A minibinder for a Peptoniphilus Fe/B12 periplasmic-binding domain-containing protein

We began with a 63-residue minibinder that lay with its third strand paired along a strand of the target, an Fe/B12 periplasmic-binding domain-containing protein from Peptoniphilus. Every structure and outcome here was computed, and none was confirmed by experiment.

The target: MKKKYLIILLTLPLIFSGCKKTNSEAANSSQEAPKNSIQSEKVEAEDTSAKENQDKQIEEKYNIVALTRNISLILKEIGYENVGGTVEEAKDLYPEAKIIGNEKNPDPDLVFDVYPDLILTDSSNHSDFLSKMHDYNFKKQCRSMTYPLSSAPSLEEYIYVFCKDIDYPKYSEENPIPEDLLNKIEKELNQ

The starting design: NPFSGYGYYYVLDRVERFETMVRVTLRAVRRNGEELDQWVRHLFANEAEAEAFLEQFRKEQAQ

The predicted pose of the binder on its target:
């Protein structure tokens, strides 16, 4: 790679000027509980009826391959059904999805056969796999996202960014996830 | 993270800051300059992790 084609459209200075800080100190964890309580207050006022309606009304635009059980579990709990492929570890969550291998060894040929719009993982261990999938040169849009869950400071914000990025606007800051659902997801992910 | 393949390579598309997380989007570009509708997104727990990723990305681009 000899030519640098850097098309920088926006505020690179904000990240570039960010200090080198080993921010592994997770002081955020003590704040998680208060945020969850506050968010559930908003959600309870609205969500009891809206959740049932949104499950039936929101378009699921993208066929997803999920490379981990954690991603499959989040998709399942938010009600996303358009999952064309998942791993053996998550076959109970999406019994009709194609099994494209296991978390340690997903099979790029099987994923390509699904022909997904999105390939999602929460594991940095999938970096090489995702690079290989880019070499398959899908003739349509194919997007890949790495969403590291174990280091996320806020599961609630993680889910909202996740919903936005898969174009499934069921939950957002404007339409908060119910506290009991958020707590359920958190408990299941900690297994 | 070197993202380059036959006939295309990645460029930095945008960096987005959320309340507690940072997202980096890389976009695929053909050798002839055509931007593809193919991208990779990485969500980081903080700015330091995003900057470490971007430093690695810039290092690989200089090869």
């Amino acid at each position: 790679m000899k030519k640098k084609y850097l098309i920088i459209l926006l505020t690179l200075p904000l990240i570039f000027s960010g200090c080198k800080k080993t921010n592994s100190e997770a002081a955020n964890s003590s704040q998680e509980a208060p945020k969850n309580s506050i968010q559930s207050e908003k959600v309870e006022a609205e969500d009891t009826s809206a959740k049932e309606n949104q499950d039936k009304q929101i378009e699921e635009k993208y066929n997803i391959v999920a490379l981990t059980r954690n991603i499959s579990l989040i998709l399942k709990e938010i009600g996303y059904e358009n999952v064309g492929g998942t791993v053996e570890e998550a076959k109970d969550l999406y019994p009709e999805a194609k099994i494209i291998g296991n978390e340690k060894n997903p099979d790029p040929d099987l994923v390509f056969d699904v022909y997904p719009d999105l390939i999602l993982t929460d594991s940095s261990n999938h970096s090489d796999f995702l690079s290989k999938m880019h070499d398959y040169n899908f003739k349509k849009q194919c997007r890949s996202m790495t969403y590291p869950l174990s280091s996320a400071p806020s599961l609630e914000e993680y889910i909202y960014v996740f919903c936005k990025d898969i174009d499934y606007p069921k939950y957002s800051e404007e339409n908060p996830i119910p506290e009991d659902l958020l707590n359920k997801i958190e408990k299941e992910l900690n297994q | 993270n070197p993202f380059s393949g036959y006939g295309y390579y990645y460029v930095l598309d945008r960096v987005e800051r959320f309340e507690t997380m940072v997202r980096v989007t890389l976009r695929a570009v053909r050798r002839n300059g055509e931007e593809l509708d193919q991208w990779v997104r990485h969500l980081f727990a903080n700015e330091a992790e995003a900057e470490a990723f971007l430093e690695q990305f810039r290092k690989e681009q200089a090869q």

Along that strand, the binder's Trp39, Arg41 and Leu43 made backbone hydrogen bonds with the target's Ser144 and Thr146. The binder loop from Phe18 to Met21 rested against the target's Pro153, Glu157, Tyr158 and Val161, while the binder's Tyr8, Tyr10 and Val40 gathered around target His134. Salt bridges joined binder Arg23 and Arg41 to target Asp165, and binder Asp37 to target Arg143. Each mutant was made by swapping residues in the running best, which at first was this design.

1. The first mutant had leucine in place of Gln38, a binder loop residue that grazed the target's Asn137, Phe138 and Cys142. It underperformed the starting design in silico and was dropped. No reliable pose emerged, so we could only guess that the polar amide suited this spot better than a hydrocarbon.

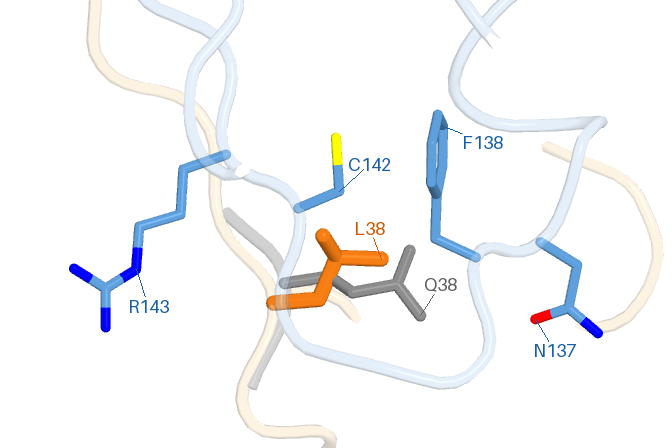
Leucine (orange, new) in place of Gln38 (gray, old), with the target's Asn137, Phe138, Cys142 and Arg143 in blue. These views use one predicted model apiece and draw its polar contacts as dashes; only those that persist from model to model count as bonds in the text.

2. Next came leucine in place of Phe3, lysine in place of Tyr8 and valine in place of Gln38. Phe3 had no lasting contact, Tyr8 leaned on target His134, and Gln38 made only its light contacts. Predicted affinity was lower. The binder could not be placed with confidence, and the three swaps could not be judged separately.

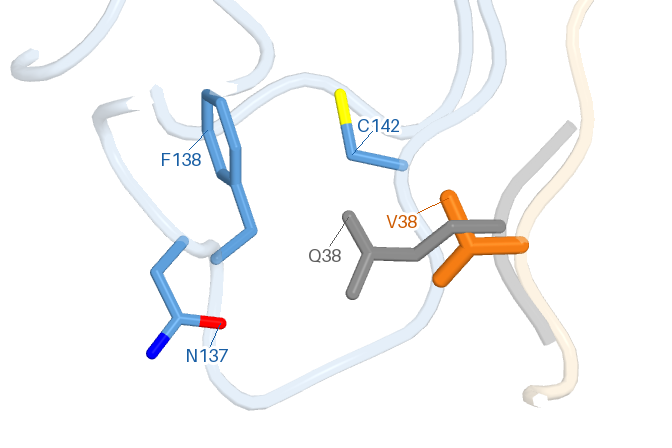
Valine in place of Gln38, with target Asn137, Phe138 and Cys142.

3. This mutant carried histidine in place of Arg23, valine in place of Gly33 and serine in place of Arg41. Both arginines paired with target Asp165, and Arg41 also met target Ser144, Met145 and Thr146; Gly33 had no regular partner. The combination was predicted to be deleterious. Its pose was uncertain, but removing both positive charges from beside the aspartate was a plausible cause.

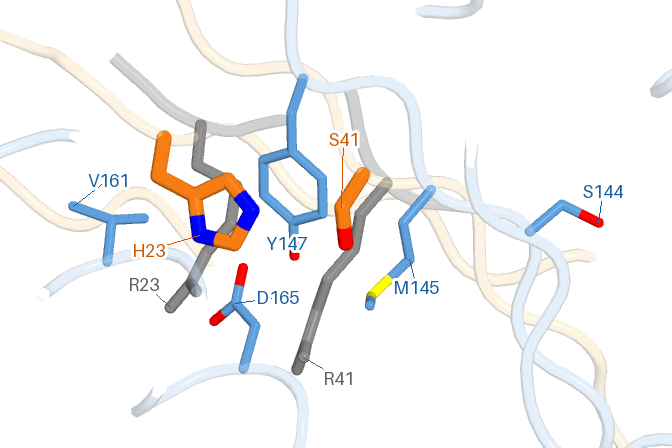
Serine in place of Arg41 and histidine in place of Arg23, with target Ser144, Met145 and Asp165.

4. Here we had phenylalanine in place of Tyr9, lysine in place of His42 and alanine in place of Glu55. Of the old residues, only His42 reached the target, brushing Thr146. The mutant underperformed in silico. It had no dependable pose, and such sparse original contacts did not explain the decline.

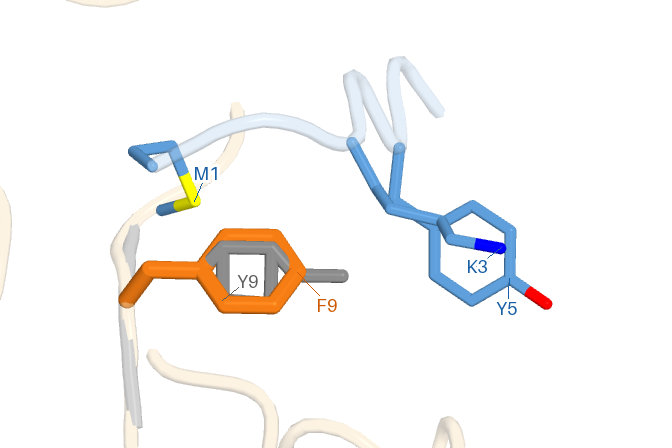
Phenylalanine in place of Tyr9, with target Met1, Lys3 and Tyr5.

5. Isoleucine in place of Gln38 returned us to the loop beside the target's Asn137, Phe138 and Cys142. Predicted affinity came out lower, and the binder's placement was unresolved. Leucine and isoleucine had now each been tried alone, which suggested that this position disfavored aliphatic side chains wherever they branched.

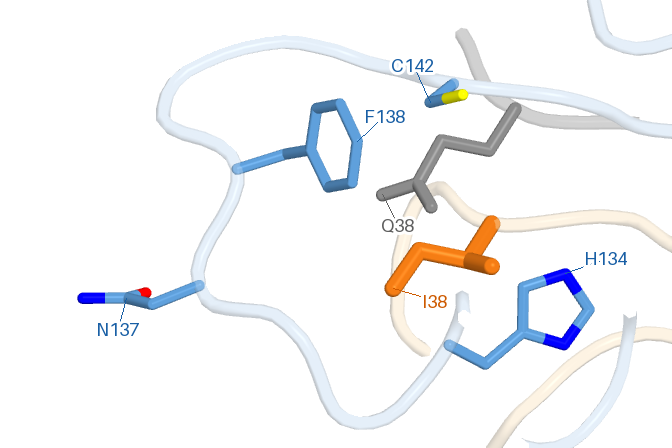
Isoleucine in place of Gln38, with target His134, Asn137, Phe138 and Cys142.

6. On the binder's first strand, phenylalanine went in place of Val15, which just reached the target's Thr11 and Leu12. The swap was predicted to be neutral and was not kept. The ring only skimmed target Thr11. As the pose shifted, binder Met21 gained contact with target Ala152 and a backbone hydrogen bond to target Glu157, while binder Tyr8 left target His134. These changes may have offset each other.

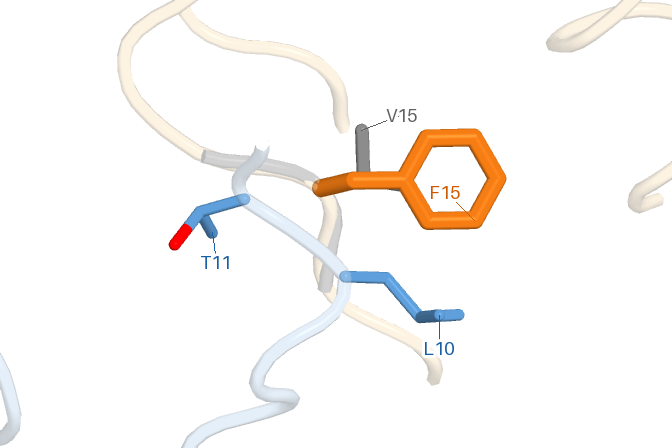
Phenylalanine in place of Val15, with target Leu10 and Thr11.

7. Aspartate in place of Gly33 altered a loop position with no consistent target contact. Predicted affinity was about the same, so the starting design remained the running best. The binder moved and the aspartate grazed target Lys2, apparently too lightly for the opposite charges to matter.

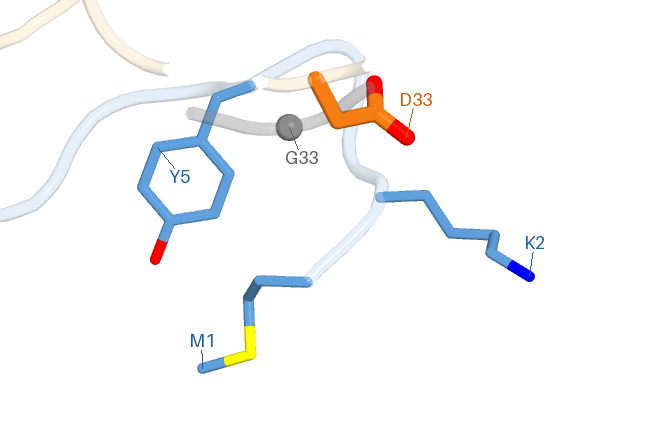
Aspartate in place of Gly33, with target Met1, Lys2 and Tyr5.

8. The next mutant had leucine in place of Tyr8, proline in place of Arg31 and histidine in place of Val40. Tyr8 and Val40 had both rested on target His134, while Arg31 had no stable contact. It far outperformed the starting design in silico and became the running best, with all three swaps carried forward. Leu8 and Pro31 did not engage the target, but His40 lay along the target's Ser144, Met145 and Thr146, hydrogen-bonding to the serine and threonine. In the shifted pose, binder Trp39 added a backbone bond with target Cys142, and binder Asp37 left target Gln141. Histidine can both donate and accept hydrogen bonds, so it probably suited this hydroxyl-bearing strand, although the other swaps may have contributed.

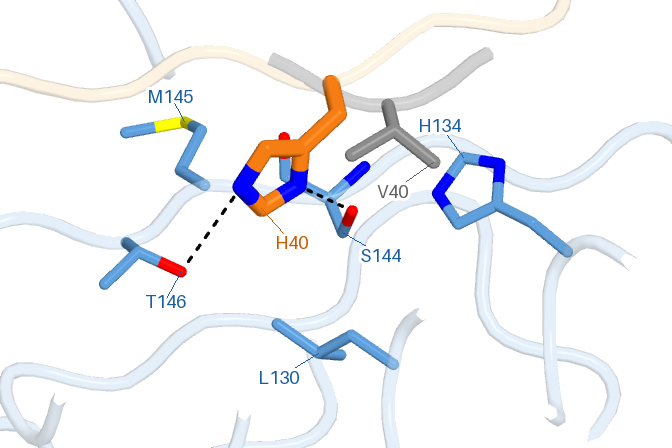
Histidine in place of Val40, with target His134, Ser144, Met145 and Thr146.

9. Near the binder's amino terminus, alanine went in place of Pro2, which had no persistent target contact. The mutant matched the running best in silico and was set aside. The pose moved, but alanine found no partner either, as one might expect of a peripheral position.

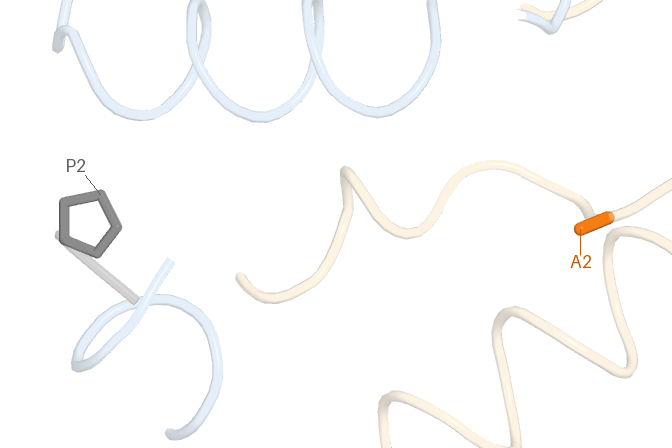
Alanine in place of Pro2, with no target residue near enough to be drawn.

10. Then came phenylalanine in place of His40, the residue hydrogen-bonded to the target's Ser144 and Thr146. Predicted affinity was far lower. The binder shifted, and the new ring settled against the target's Leu10, Leu130 and His134. Elsewhere, gains included binder Phe53 meeting target Leu9, while binder Thr20 lost target Pro153. Since phenylalanine is aromatic but has no ring nitrogens, this single swap suggested that histidine's hydrogen bonds mattered more than ring packing alone.

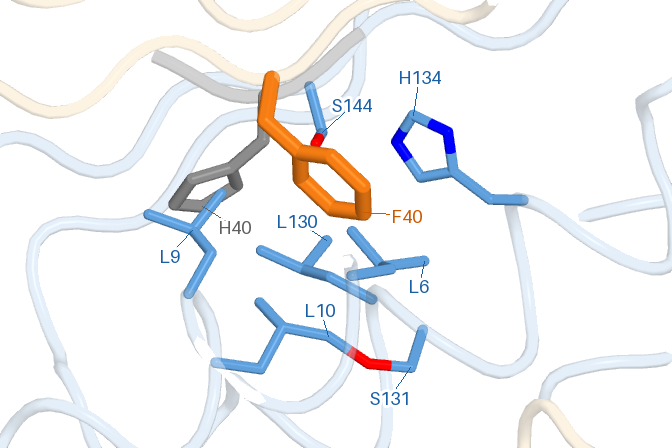
Phenylalanine in place of His40, with target Leu10, Leu130, His134 and Ser144.

11. Asparagine in place of Leu36 changed a loop residue that made no sustained contact with the target. The swap was predicted to be strongly deleterious. The pose shifted, yet asparagine had no partner either, so the contacts offered no explanation. Perhaps leucine helped shape the binder's own loop leading into the third strand.

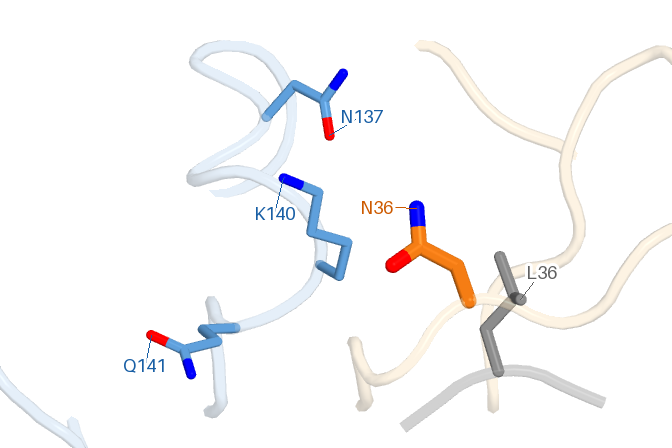
Asparagine in place of Leu36, with target Asn137, Lys140 and Gln141.

12. This mutant combined methionine in place of Phe18, threonine in place of Glu19 and leucine in place of Asp37. Phe18 had covered target Glu157 and Val161, and Asp37 had paired with target Arg143. Glu19 had bonded through its backbone to target Glu157, with its charge close to that residue and to target Glu173. The mutant underperformed by a wide margin in silico and gave no trustworthy pose. Any relief of repulsion may have been outweighed by losing the aromatic packing, the salt bridge or both.

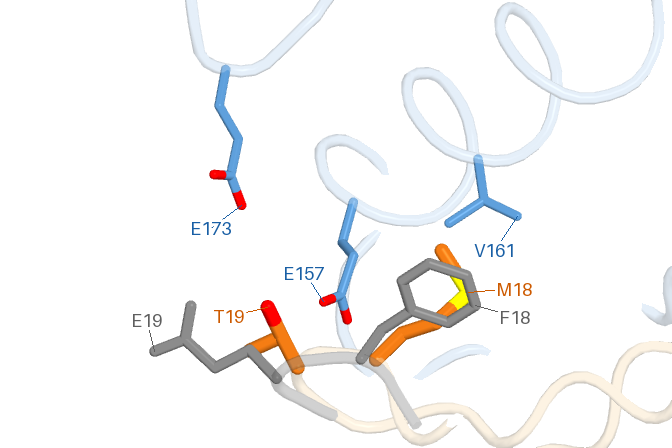
Threonine in place of Glu19 and methionine in place of Phe18, with target Glu157, Val161 and Glu173.

13. Aspartate in place of Glu16 shortened a first-strand side chain that had no regular target contact. Predicted affinity was higher, and this mutant became the running best. The pose shifted and Asp16 sat near target Glu25, a meeting of like charges that did not explain the gain. The shorter side chain may have acted indirectly, through how the binder settled.

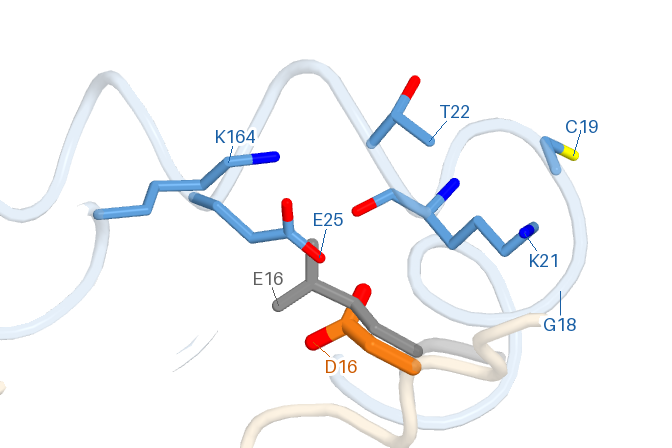
Aspartate in place of Glu16, with target Lys21, Thr22, Glu25 and Lys164.

14. Alanine went in place of Arg41, which made backbone bonds with the target's Ser144 and Thr146, lay against its Tyr147 and formed a salt bridge with its Asp165. Predicted affinity was much lower. Alanine kept both backbone bonds, and in the shifted pose binder Gln38 and His42 picked up target Phe138 and Pro148, respectively. The salt bridge and tyrosine contact were gone, however, implying that strand pairing alone was not enough here.

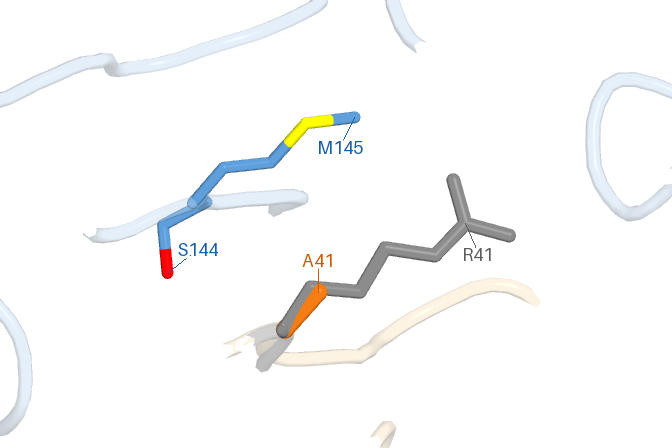
Alanine in place of Arg41, with target Ser144 and Met145.

15. Next we had leucine in place of Thr20, lysine in place of Arg23 and valine in place of His40. Thr20 had touched target Pro153 and hydrogen-bonded to target Glu157, Arg23 had bridged target Glu25 and Asp165, and His40 had bonded to target Ser144 and Thr146. Together the swaps were predicted to be deleterious. Leu20 kept the backbone bond but lacked the hydroxyl's, Lys23 held only the aspartate, and Val40 returned to target His134. Each swap gave up a polar interaction, so any could have contributed, despite some contacts gained elsewhere.

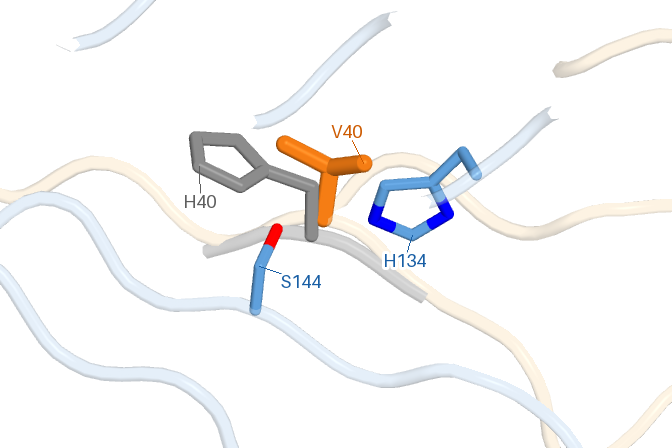
Valine in place of His40, with target His134 and Ser144.

16. Glutamine in place of Arg41 put a neutral amide where arginine had lain along the target strand and reached target Tyr147 and Asp165. In silico, the mutant underperformed severely. It adopted a different pose, retaining contact with target Tyr147 and the backbone bond to target Thr146, but losing target Ser144 and the salt bridge. Taken with the alanine mutant, this pointed to arginine's charge and reach as the likely requirement.

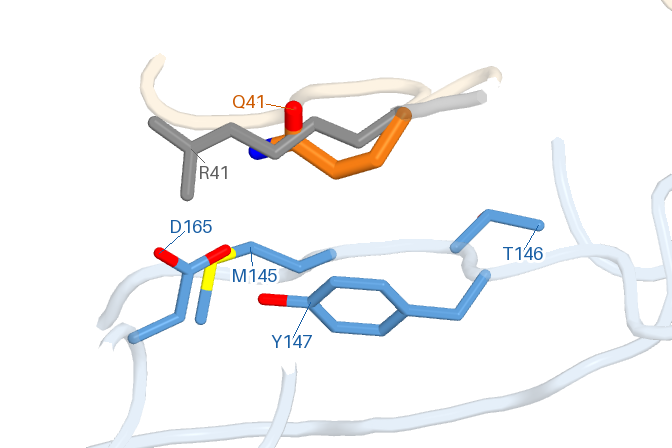
Glutamine in place of Arg41, with target Met145, Thr146, Tyr147 and Asp165.

17. This mutant brought lysine in place of Tyr9, proline in place of Asp37 and phenylalanine in place of Ala45. Tyr9 had brushed target Tyr5, Asp37 had paired with target Arg143, and Ala45 had nestled against target Ser151 and Pro153. The set was predicted to be highly deleterious. Lys9 had no partner, Pro37 traded the salt bridge for contact with target Gln141, and Phe45 spread onto target Pro148 and Ala152 as well. The binder's Met21, Trp39 and Leu43 each lost an interaction. The missing charge, the rigid proline or the bulky ring might have unsettled the interface.

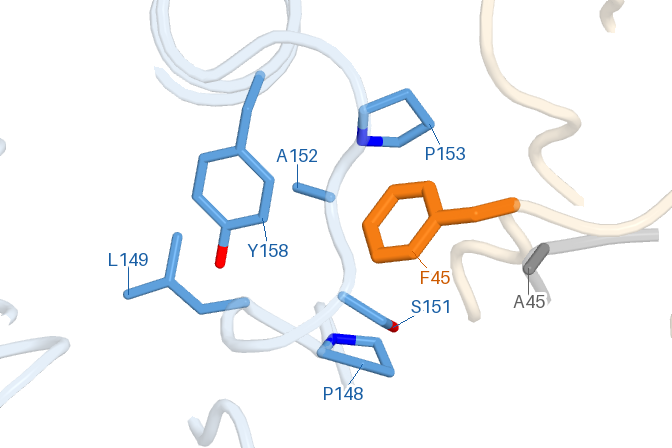
Phenylalanine in place of Ala45, with target Pro148, Ser151, Ala152 and Pro153.

18. Serine went in place of Pro2, whose backbone in the running best hydrogen-bonded to target Ser131. The swap was predicted to be neutral and was not retained. Serine made no lasting contact, while binder Asp37 gained a backbone bond to target Arg143 as the pose shifted. As with alanine, the side chain here seemed to matter little.

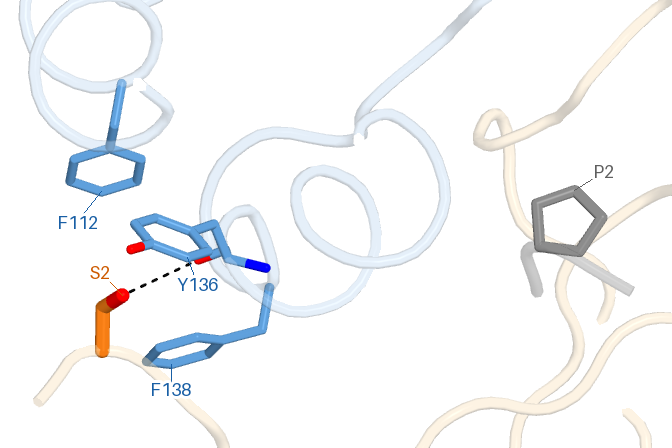
Serine in place of Pro2, with target Phe112, Tyr136 and Phe138.

The overall best was mutant 13, with leucine in place of Tyr8, aspartate in place of Glu16, proline in place of Arg31 and histidine in place of Val40. Its interface was modelled with confidence, and its predicted affinity was far higher than the starting design's.

The final design: NPFSGYGLYYVLDRVDRFETMVRVTLRAVRPNGEELDQWHRHLFANEAEAEAFLEQFRKEQAQ

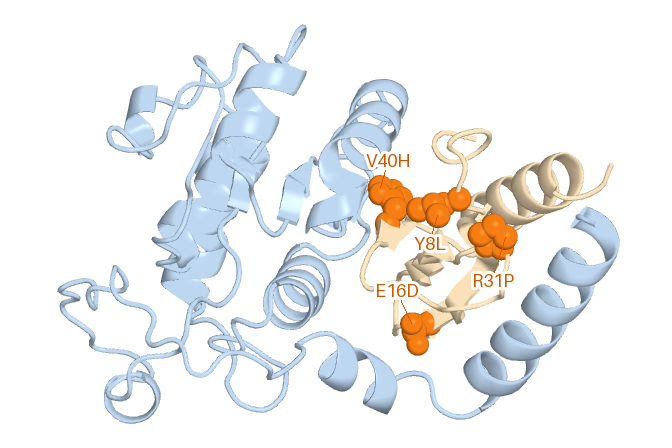
The whole final complex, with the target pale blue, the binder pale orange and the side chains that differ from the start as orange spheres.

So what did this target want? The predictions favored a binder strand, from Trp39 to Leu43, paired with the backbone of the target's Cys142, Ser144 and Thr146. At binder position 40 they favored a polar ring able to hydrogen-bond to that serine and threonine, and at position 41 a long, positive side chain reaching target Asp165. Hydrophobic residues flanked this pair, with binder Trp39 on target Leu118 and Met145 and binder Leu43 on target Tyr147, Tyr158 and Val161, though neither was varied.

Around that core, the predictions appeared to favor keeping the binder's aromatic Phe18, hydroxyl-bearing Thr20, charged Arg23 and Asp37, and small Ala45, but these were changed only in combinations. They also preferred aspartate to glutamate at binder position 16 and leucine to asparagine at 36, for reasons the contacts left open. The things to avoid in the binder, by these predictions, were aliphatic side chains at 38, a nonpolar residue at 40 and loss of the charge at 41.